# Mutating an antibody Fv against a Clostridium DUF1659 protein

A phenylalanine, the only aromatic residue of the site, sat on a strand of the target, a DUF1659 domain-containing protein from Clostridium. Beside it lay a lysine-bearing loop and a leucine-rich helical face, and the starting antibody Fv reached across all three.

Target sequence: MAVNNVKTSKAINLICKVGVDNDGKDILKSQRFSKIKVSATDEELYELATEVDNLLAGEMKQVVKEEKGYLLG

Starting Fv: VH: QITLKESGPTLVKPTQTLTLTCTFSGFSSSTGVIFISWIRQPPGKALEWLALILNEDVKYNNPSLKSRLTVTKDTSKNQVVLTMTNMDPVDTATYYCARVNAPLGFDYWGQGTLVTVSS VL: DIQMTQSPSSLSTSVGDRVTITCRASQGINNKLAWYQQKPGKAPKLLIYEASSLQSGVASRFSGSGSGTDFTFTISSLQPEDVATYFCQQQYNAYATFGQGTKLEIK

Computed backbone of the complex, before any changes:
């Protein structure tokens, strides 16, 4: 009856502005960081994203968390 | 205790490829991500930044040396490897690896390794 | 790339004197500037980051100021152990660039 989530990987995608299209909409590009400790909290992930954005003199718009895992019954 | 240590050959001949390894330990990172940079200093001269690796997906090389530099990271061994092709006597320098802690800059440095390029 | 220009290139002064070193960036870098001390045969040591913030364990006689393109590093009262080369580094982007250094000596 109990279902266990066995997390196997964690990554983030930094979504950054790289320009503006002909309609005035932002052109976005993602930069992925993989192989992050699965134990990292959302706060720690956001801190990492902020450090990367600062090094890139960045235009980061959002941070996407990616997790993969098995669901075992 | 946080440490970084450079290792590799101390003497190379012109045209050879230099491979240096930075081994780091004592870093506690909640994400497991450690930013590492390579910097060199010719004897009696200014520091020159070479490369930065954030992870396997994001790397930066000094534009003036771009085609000569490769940086890789082996997370299983806590190692970063610098490869520099076509060495020349002007590349004689002490090579450092350092941790980058933005916005703090290069807050921990290895002791450095002198690489001499001569016939 | 962002070029960093330091002055003076060398400086000789007396124990107890106030020391001032300047660094100029070729473009605006906000407050993203670090200062390092390097003694002969040793790796650089970070003293100041983000123009004015003192790194932990660094003596309070060291200070920094400035923003934009013009930055100043100060030793309020020179001590014998402060003999070293000092240099700035821009922290603005991933392509770090260093000033050429200022060699500080005691008369």
């Amino acid at each position: 009856m109990a279902v266990n989530n066995v997390k196997t990987s964690k990554a983030i995608n930094l979504i950054c502005k790289v320009g503006v299209d002909n309609d005035g909409k932002d052109i976005l590009k993602s930069q992925r960081f993989s192989k992050i400790k699965v134990s990292a909290t959302d706060e720690e992930l956001y801190e990492l994203a902020t450090e990367v954005d600062n090094l890139l003199a960045g235009e980061m718009k959002q941070v996407v968390k990616e997790e993969k895992g098995y669901l075992l019954g | 205790q946080i440490t970084l240590k450079e290792s590799g050959p101390t003497l190379v001949k012109p045209t050879q490829t230099l491979t240096l390894t930075c081994t780091f330990s004592g870093f506690s990172s909640s994400t497991g991500v450690i930013f590492i940079s390579w910097i060199r200093q010719p004897p009696g001269k200014a520091l020159e930044w070479l490369a930065l690796i954030l992870n396997e997906d994001v790397k930066y090389n000094n534009p003036s040396l771009k085609s000569r530099l490769t940086v890789t990271k082996d997370t299983s061994k806590n190692q970063v490897v610098l490869t520099m092709t076509n060495m020349d006597p002007v590349d004689t320098a002490t090579y450092y690896c350092a941790r980058v802690n933005a916005p703090l800059g290069f807050d921990y440095w290895g002791q450095g390794t002198l690489v001499t390029v001569s016939s | 790339d962002i070029q960093m220009t330091q002055s003076p290139s060398s400086l000789s002064t007396s124990v107890g004197d106030r020391v001032t070193i300047t660094c100029r960036a070729s473009q605006g870098i906000n407050n993203k500037l670090a200062w390092y001390q390097q003694k002969p045969g040793k790796a650089p040591k970070l003293l100041i980051y983000e123009a004015s913030s003192l790194q932990s364990g660094v003596a309070s006689r060291f200070s920094g100021s400035g923003s934009g393109t013009d930055f100043t590093f100060t030793i309020s009262s020179l001590q014998p152990e402060d003999v070293a080369t000092y240099f700035c580094q821009q922290q603005y982007n991933a392509y770090a660039t260093f000033g050429q250094g200022t060699k500080l000596e005691i008369k």

All structures and outcomes here were predicted by computation and judged at the interface, not measured. Antibody residues carry H: or L: for the heavy or light chain and are numbered sequentially along each; unprefixed residues are the target's.

## Trial 1

H:Asp57, in CDR-H2, only grazed the target from Gln31 to Ser34 and was mutated to Met. The predicted outcome was a less stable complex. The variant could not be placed reliably, so there were no new contacts to read, but a greasy side chain may have suited this largely polar stretch poorly.

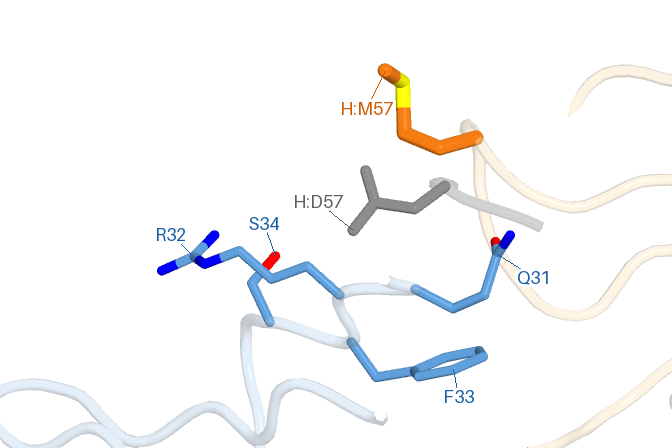
H:Asp57 to Met near Gln31 through Ser34, with the old side chain gray, the new one orange and target residues blue. Here and below, any dashes link polar atoms that lie close in one sampled model; a bond that most other predictions lack is treated as absent in the text.

## Trial 2

H:Gly32 to Trp and H:Val33 to Met enlarged neighbours in CDR-H1, where the glycine had brushed Lys37 and the valine rested on Leu48. Against the target, the variant was predicted to perform worse than the current lead, still the starting design. No dependable binding mode emerged; the added bulk may have crowded the loop.

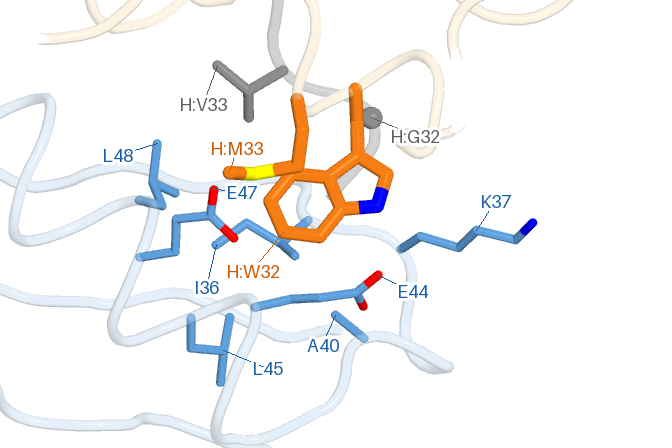
H:Gly32 to Trp and H:Val33 to Met, with Lys37, Glu44 and Leu48.

## Trial 3

H:Asn55 to Val and H:Tyr60 to Trp changed CDR-H2 residues that lay against Phe33 and Leu56, respectively. For this variant, the predicted strength of binding shrank. Its orientation was uncertain, and either the lost amide or the larger ring could have been responsible.

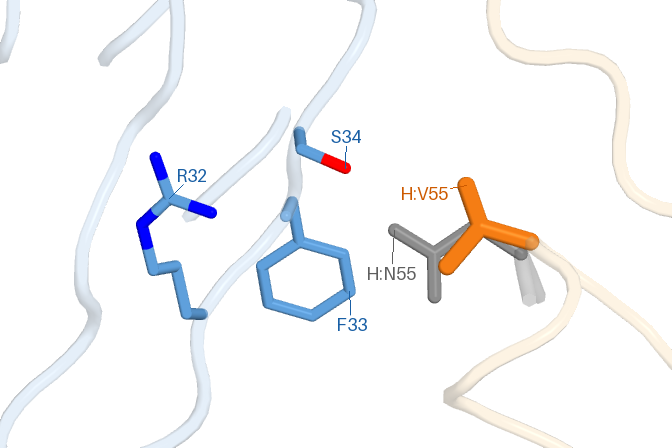
H:Asn55 to Val, with Arg32, Phe33 and Ser34.

## Trial 4

H:Val33 to Trp and H:Asn55 to Trp put indoles where smaller side chains had met Leu48 and Phe33. The model said the pair weakened the interface. It found no convincing arrangement, perhaps because at least one position lacked room for such a ring.

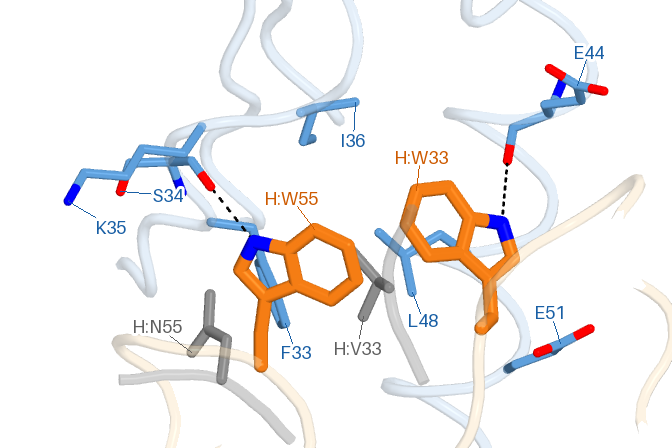
H:Val33 to Trp and H:Asn55 to Trp, with Phe33, Ile36 and Leu48.

## Trial 5

H:Thr31, in CDR-H1, nestled among Ile36, Glu44 and Leu48 and made a main-chain hydrogen bond to the backbone of Lys37. In this binder, H:Thr31 to Ile reduced predicted binding. The complex had no well-defined geometry. Isoleucine keeps threonine's branching but is larger and lacks the hydroxyl, so size or polarity probably mattered.

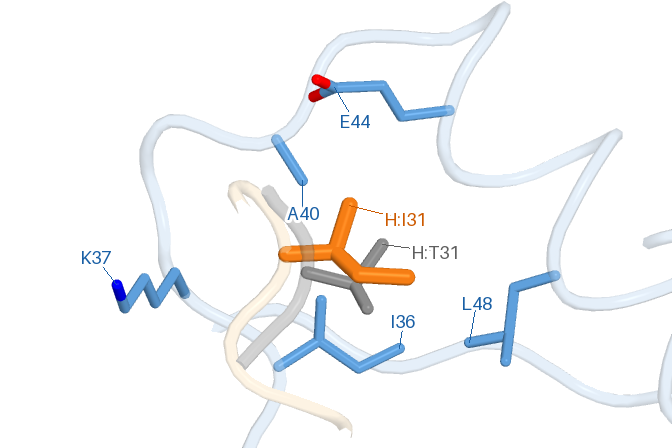
H:Thr31 to Ile, with Ile36, Lys37, Glu44 and Leu48.

## Trial 6

H:Ser30 to Ala removed a hydroxyl from a CDR-H1 residue leaning on Glu44. Assessed computationally, the binder performed about like the current lead, and the mutation was not kept. Alanine still touched Glu44, suggesting that the hydroxyl was dispensable, although H:Asn55 came away from Phe33.

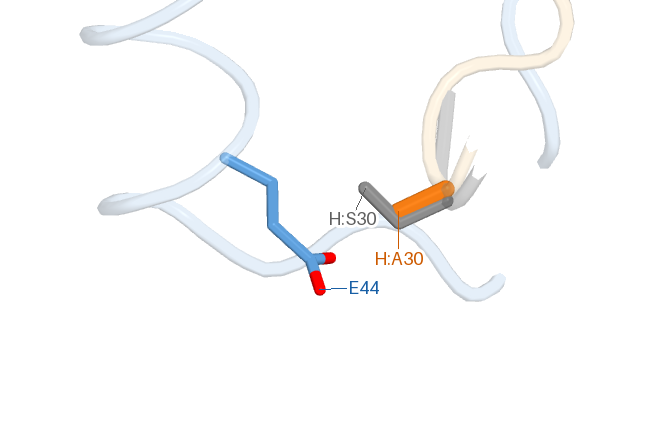
H:Ser30 to Ala, with Glu44.

## Trial 7

H:Gly32 to Ala added a methyl near Lys37, while H:Phe35 to Trp enlarged the CDR-H1 ring that covered Leu48 and Leu55. The computed outcome was a greatly destabilized complex. No trustworthy placement remained. The indole may have been too broad for the helical face, or the loop may have needed glycine's backbone freedom.

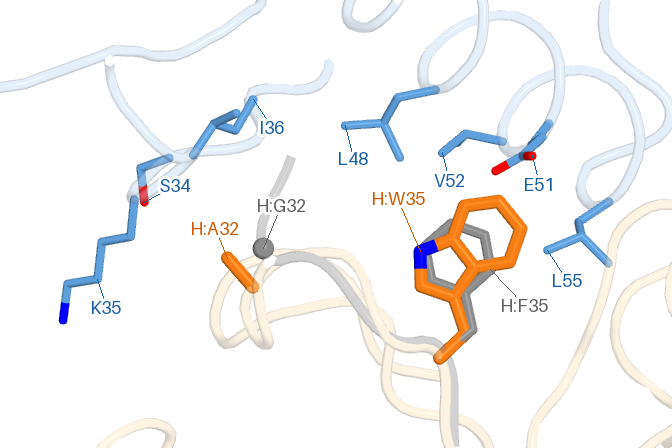
H:Phe35 to Trp and H:Gly32 to Ala, laid onto the earlier design's pose, with Leu48, Glu51, Val52 and Leu55.

## Trial 8

H:Asp57 to Glu lengthened the acid that skimmed Gln31 through Ser34, and L:Asn93 to Gly removed a CDR-L3 side chain at the fringe of Leu55. Against the target, the variant was predicted to perform better than the current lead, and both mutations were carried forward.

H:Glu57 settled against Ser34, hydrogen bonding to its side chain and backbone. The extra methylene plausibly brought the carboxylate within reach, offering bonds that methionine could not supply. L:Gly93 only brushed Leu55 through Ala57, but L:Gln91 now met Leu55, L:Tyr92 met Ala57, and the backbone of H:Ala102 hydrogen bonded to Glu51. Glycine may have let CDR-L3 sit closer, so neither mutation could take sole credit.

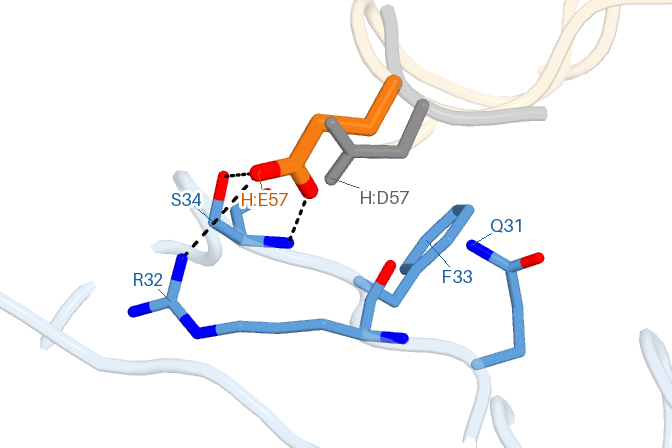
H:Asp57 to Glu, with Gln31 through Ser34.

## Trial 9

H:Ser29 to Thr and H:Gly32 to Glu both lay near Lys37, which had a backbone hydrogen bond with the serine and a glancing contact with the glycine. Expected binding strength fell relative to the current lead.

H:Thr29 kept the hydrogen bond, and H:Glu32 lay against Lys37 without forming a salt bridge. In CDR-H3, H:Ala102 gained contact with Asn54 but lost its packing and hydrogen bond with Glu51. Accommodating the pair may have shifted the Fv along the helix.

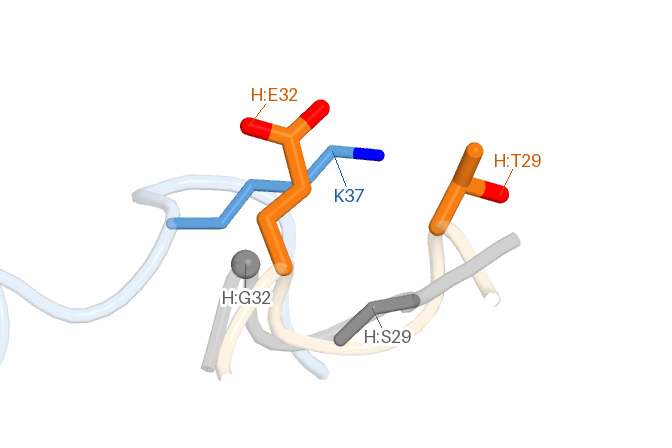
H:Ser29 to Thr and H:Gly32 to Glu, with Lys37.

## Trial 10

H:Thr31 to Asp placed a charge where threonine had touched Ile36, Glu44 and Leu48 and bonded to the Lys37 backbone. According to the model, this severely weakened the interface. No reliable structure resulted, but a carboxylate between hydrophobic residues and beside Glu44 would probably pay for both desolvation and repulsion.

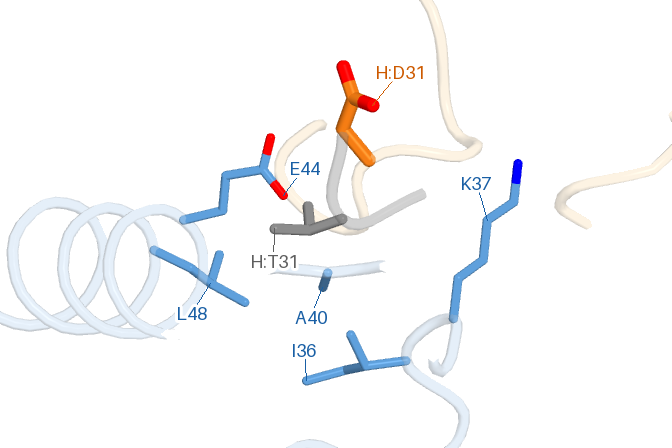
H:Thr31 to Asp, with Ile36, Lys37, Glu44 and Leu48.

## Trial 11

H:Ser28 to Gly changed a CDR-H1 residue with no persistent target contact, and H:Ser30 to Ala again trimmed the one against Glu44. In this binder, the pair boosted predicted binding, and the variant became the current lead.

H:Gly28 remained out of contact and H:Ala30 stayed on Glu44. H:Glu57 picked up Phe33, while the H:Ala102 hydrogen bond to Glu51 and the L:Tyr92 contact with Ala57 disappeared. That exchange did not clearly explain the gain. Glycine may have relaxed the loop, since the alanine alone had been neutral, though in an earlier background.

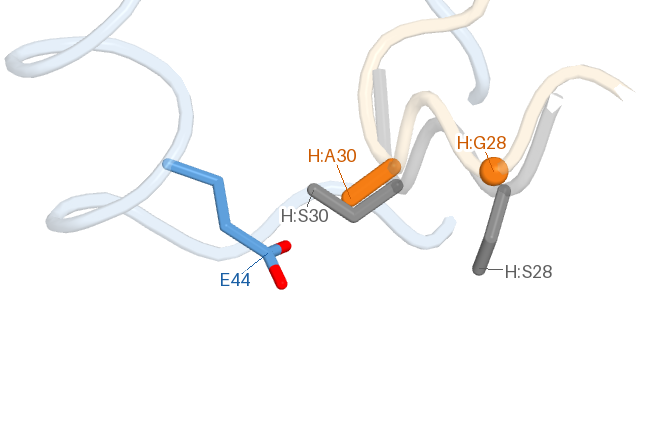
H:Ser30 to Ala and H:Ser28 to Gly, with Glu44.

## Trial 12

H:Ser29 to Gly and H:Thr31 to Ile altered the residues hydrogen bonded to Lys37, the threonine also touching Ile36, Glu44 and Leu48. On computed assessment, the binder fell far short of the current lead.

H:Gly29 lost its hydrogen bond. H:Ile31 kept its own, along with Glu44 and Leu48, but gave up Ile36. Farther away, H:Glu56 lost its packing and salt bridge with Lys35, and H:Leu54 left Leu56. A disturbance in CDR-H1 appeared to have spread to CDR-H2.

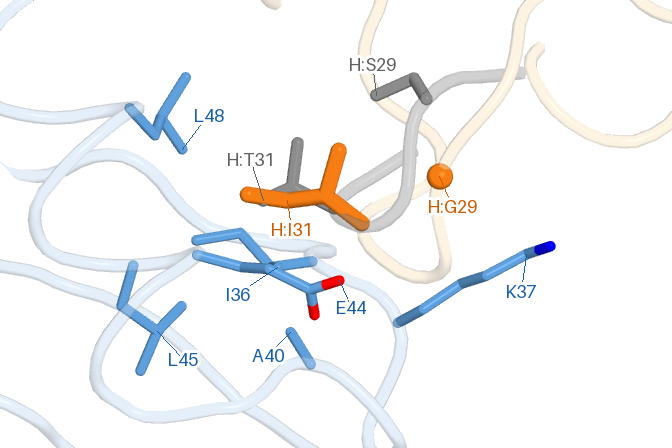
H:Thr31 to Ile and H:Ser29 to Gly, with Ile36, Lys37, Glu44 and Leu48.

## Trial 13

H:Val100 to Leu extended a CDR-H3 side chain resting on Leu55. The prediction left the stability of the complex essentially unchanged, and valine was retained. Leucine touched the same partner while H:Leu54 lost Leu56, so the extra carbon seemed to be tolerated without adding anything.

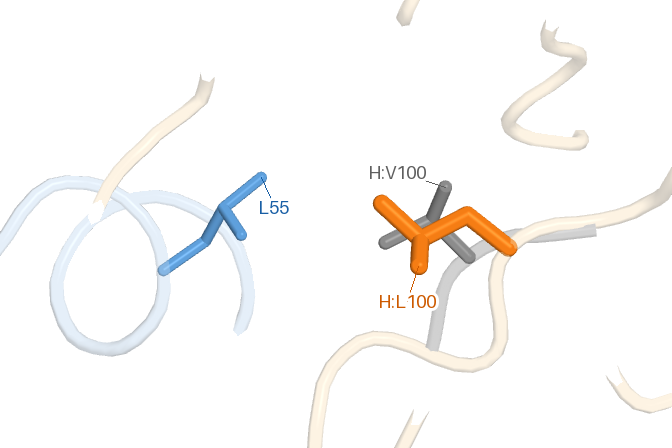
H:Val100 to Leu, with Leu55.

## Trial 14

H:Pro103 to Arg replaced a CDR-H3 residue that made no lasting contact. Against the target, the modelled variant did better than the current lead and replaced it. Arginine found no steady partner either, so contacts did not explain the result. Releasing proline's backbone constraint could have helped, as could long-range attraction to the helix bearing Glu44 and Glu51.

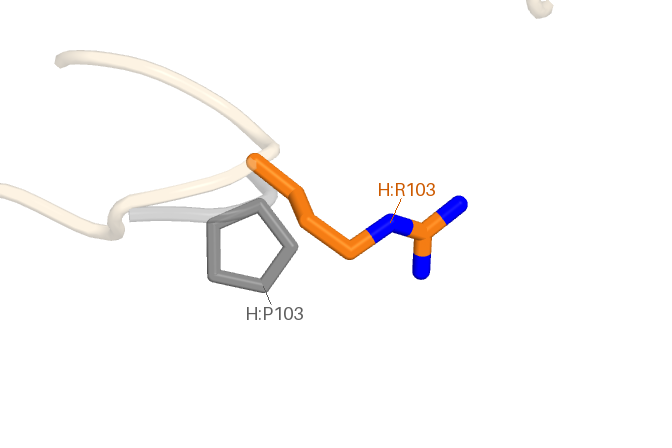
H:Pro103 to Arg, with no target residue close enough to be drawn.

## Trial 15

H:Thr31 to Ile, at the junction of Ile36, Glu44 and Leu48, was combined with H:Leu52 to Gly, which removed a CDR-H2 side chain just reaching Leu55. For this variant, predicted binding strength dropped sharply. The Fv could not be positioned with confidence. Isoleucine had already been unfavorable alone, and losing the leucine may also have undermined neighbouring binder residues.

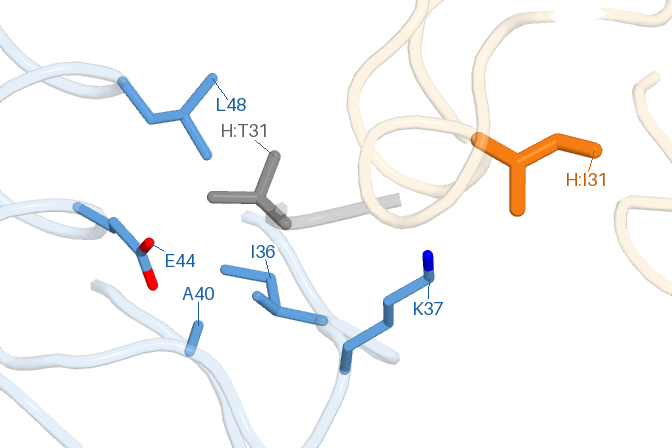
H:Thr31 to Ile, laid onto the earlier design's pose, with Ile36, Lys37, Glu44 and Leu48.

## The final design and what the target wants

The best design came from trial 14 and carried H:Ser28 to Gly, H:Ser30 to Ala, H:Asp57 to Glu, H:Pro103 to Arg and L:Asn93 to Gly. It was predicted to bind far better than the start, with moderate confidence in the modelled interface.

Final Fv: VH: QITLKESGPTLVKPTQTLTLTCTFSGFGSATGVIFISWIRQPPGKALEWLALILNEEVKYNNPSLKSRLTVTKDTSKNQVVLTMTNMDPVDTATYYCARVNARLGFDYWGQGTLVTVSS VL: DIQMTQSPSSLSTSVGDRVTITCRASQGINNKLAWYQQKPGKAPKLLIYEASSLQSGVASRFSGSGSGTDFTFTISSLQPEDVATYFCQQQYGAYATFGQGTKLEIK

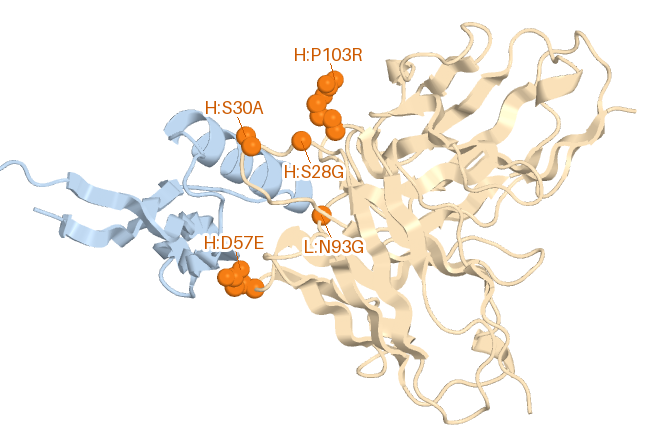
The whole final complex, with the target pale blue, the binder pale orange and side chains that differ from the start as orange spheres.

The predictions favored moderately sized hydrophobic side chains over the helix: H:Val33 on Leu48, H:Phe35 spanning Leu48 to Leu55, and valine or leucine at H:100 on Leu55, joined by H:Ala102 and L:Gln91. H:Leu54 linked Val52 and Leu56 to Phe33, H:Tyr60 covered Leu56, and H:Asn55 and H:Val58 also met Phe33.

Along the target's loop they favored polar partners: H:Glu57 for Ser34, H:Glu56 for Lys35, and backbone hydrogen bonds from H:Ser29 and H:Thr31 to Lys37. The clearest preference was for small, uncharged threonine at H:31, where isoleucine and aspartate each fared worse alone. Serine or alanine served at H:30. At the margins, arginine at H:103 helped, and glycines at H:28 and L:93 belonged to favorable pairs.

The predictions argued against methionine at H:57 and, on the evidence of paired mutations only, against introducing tryptophan at the interface, replacing H:Ser29, H:Gly32 or H:Asn55, or stripping H:Leu52 of its side chain.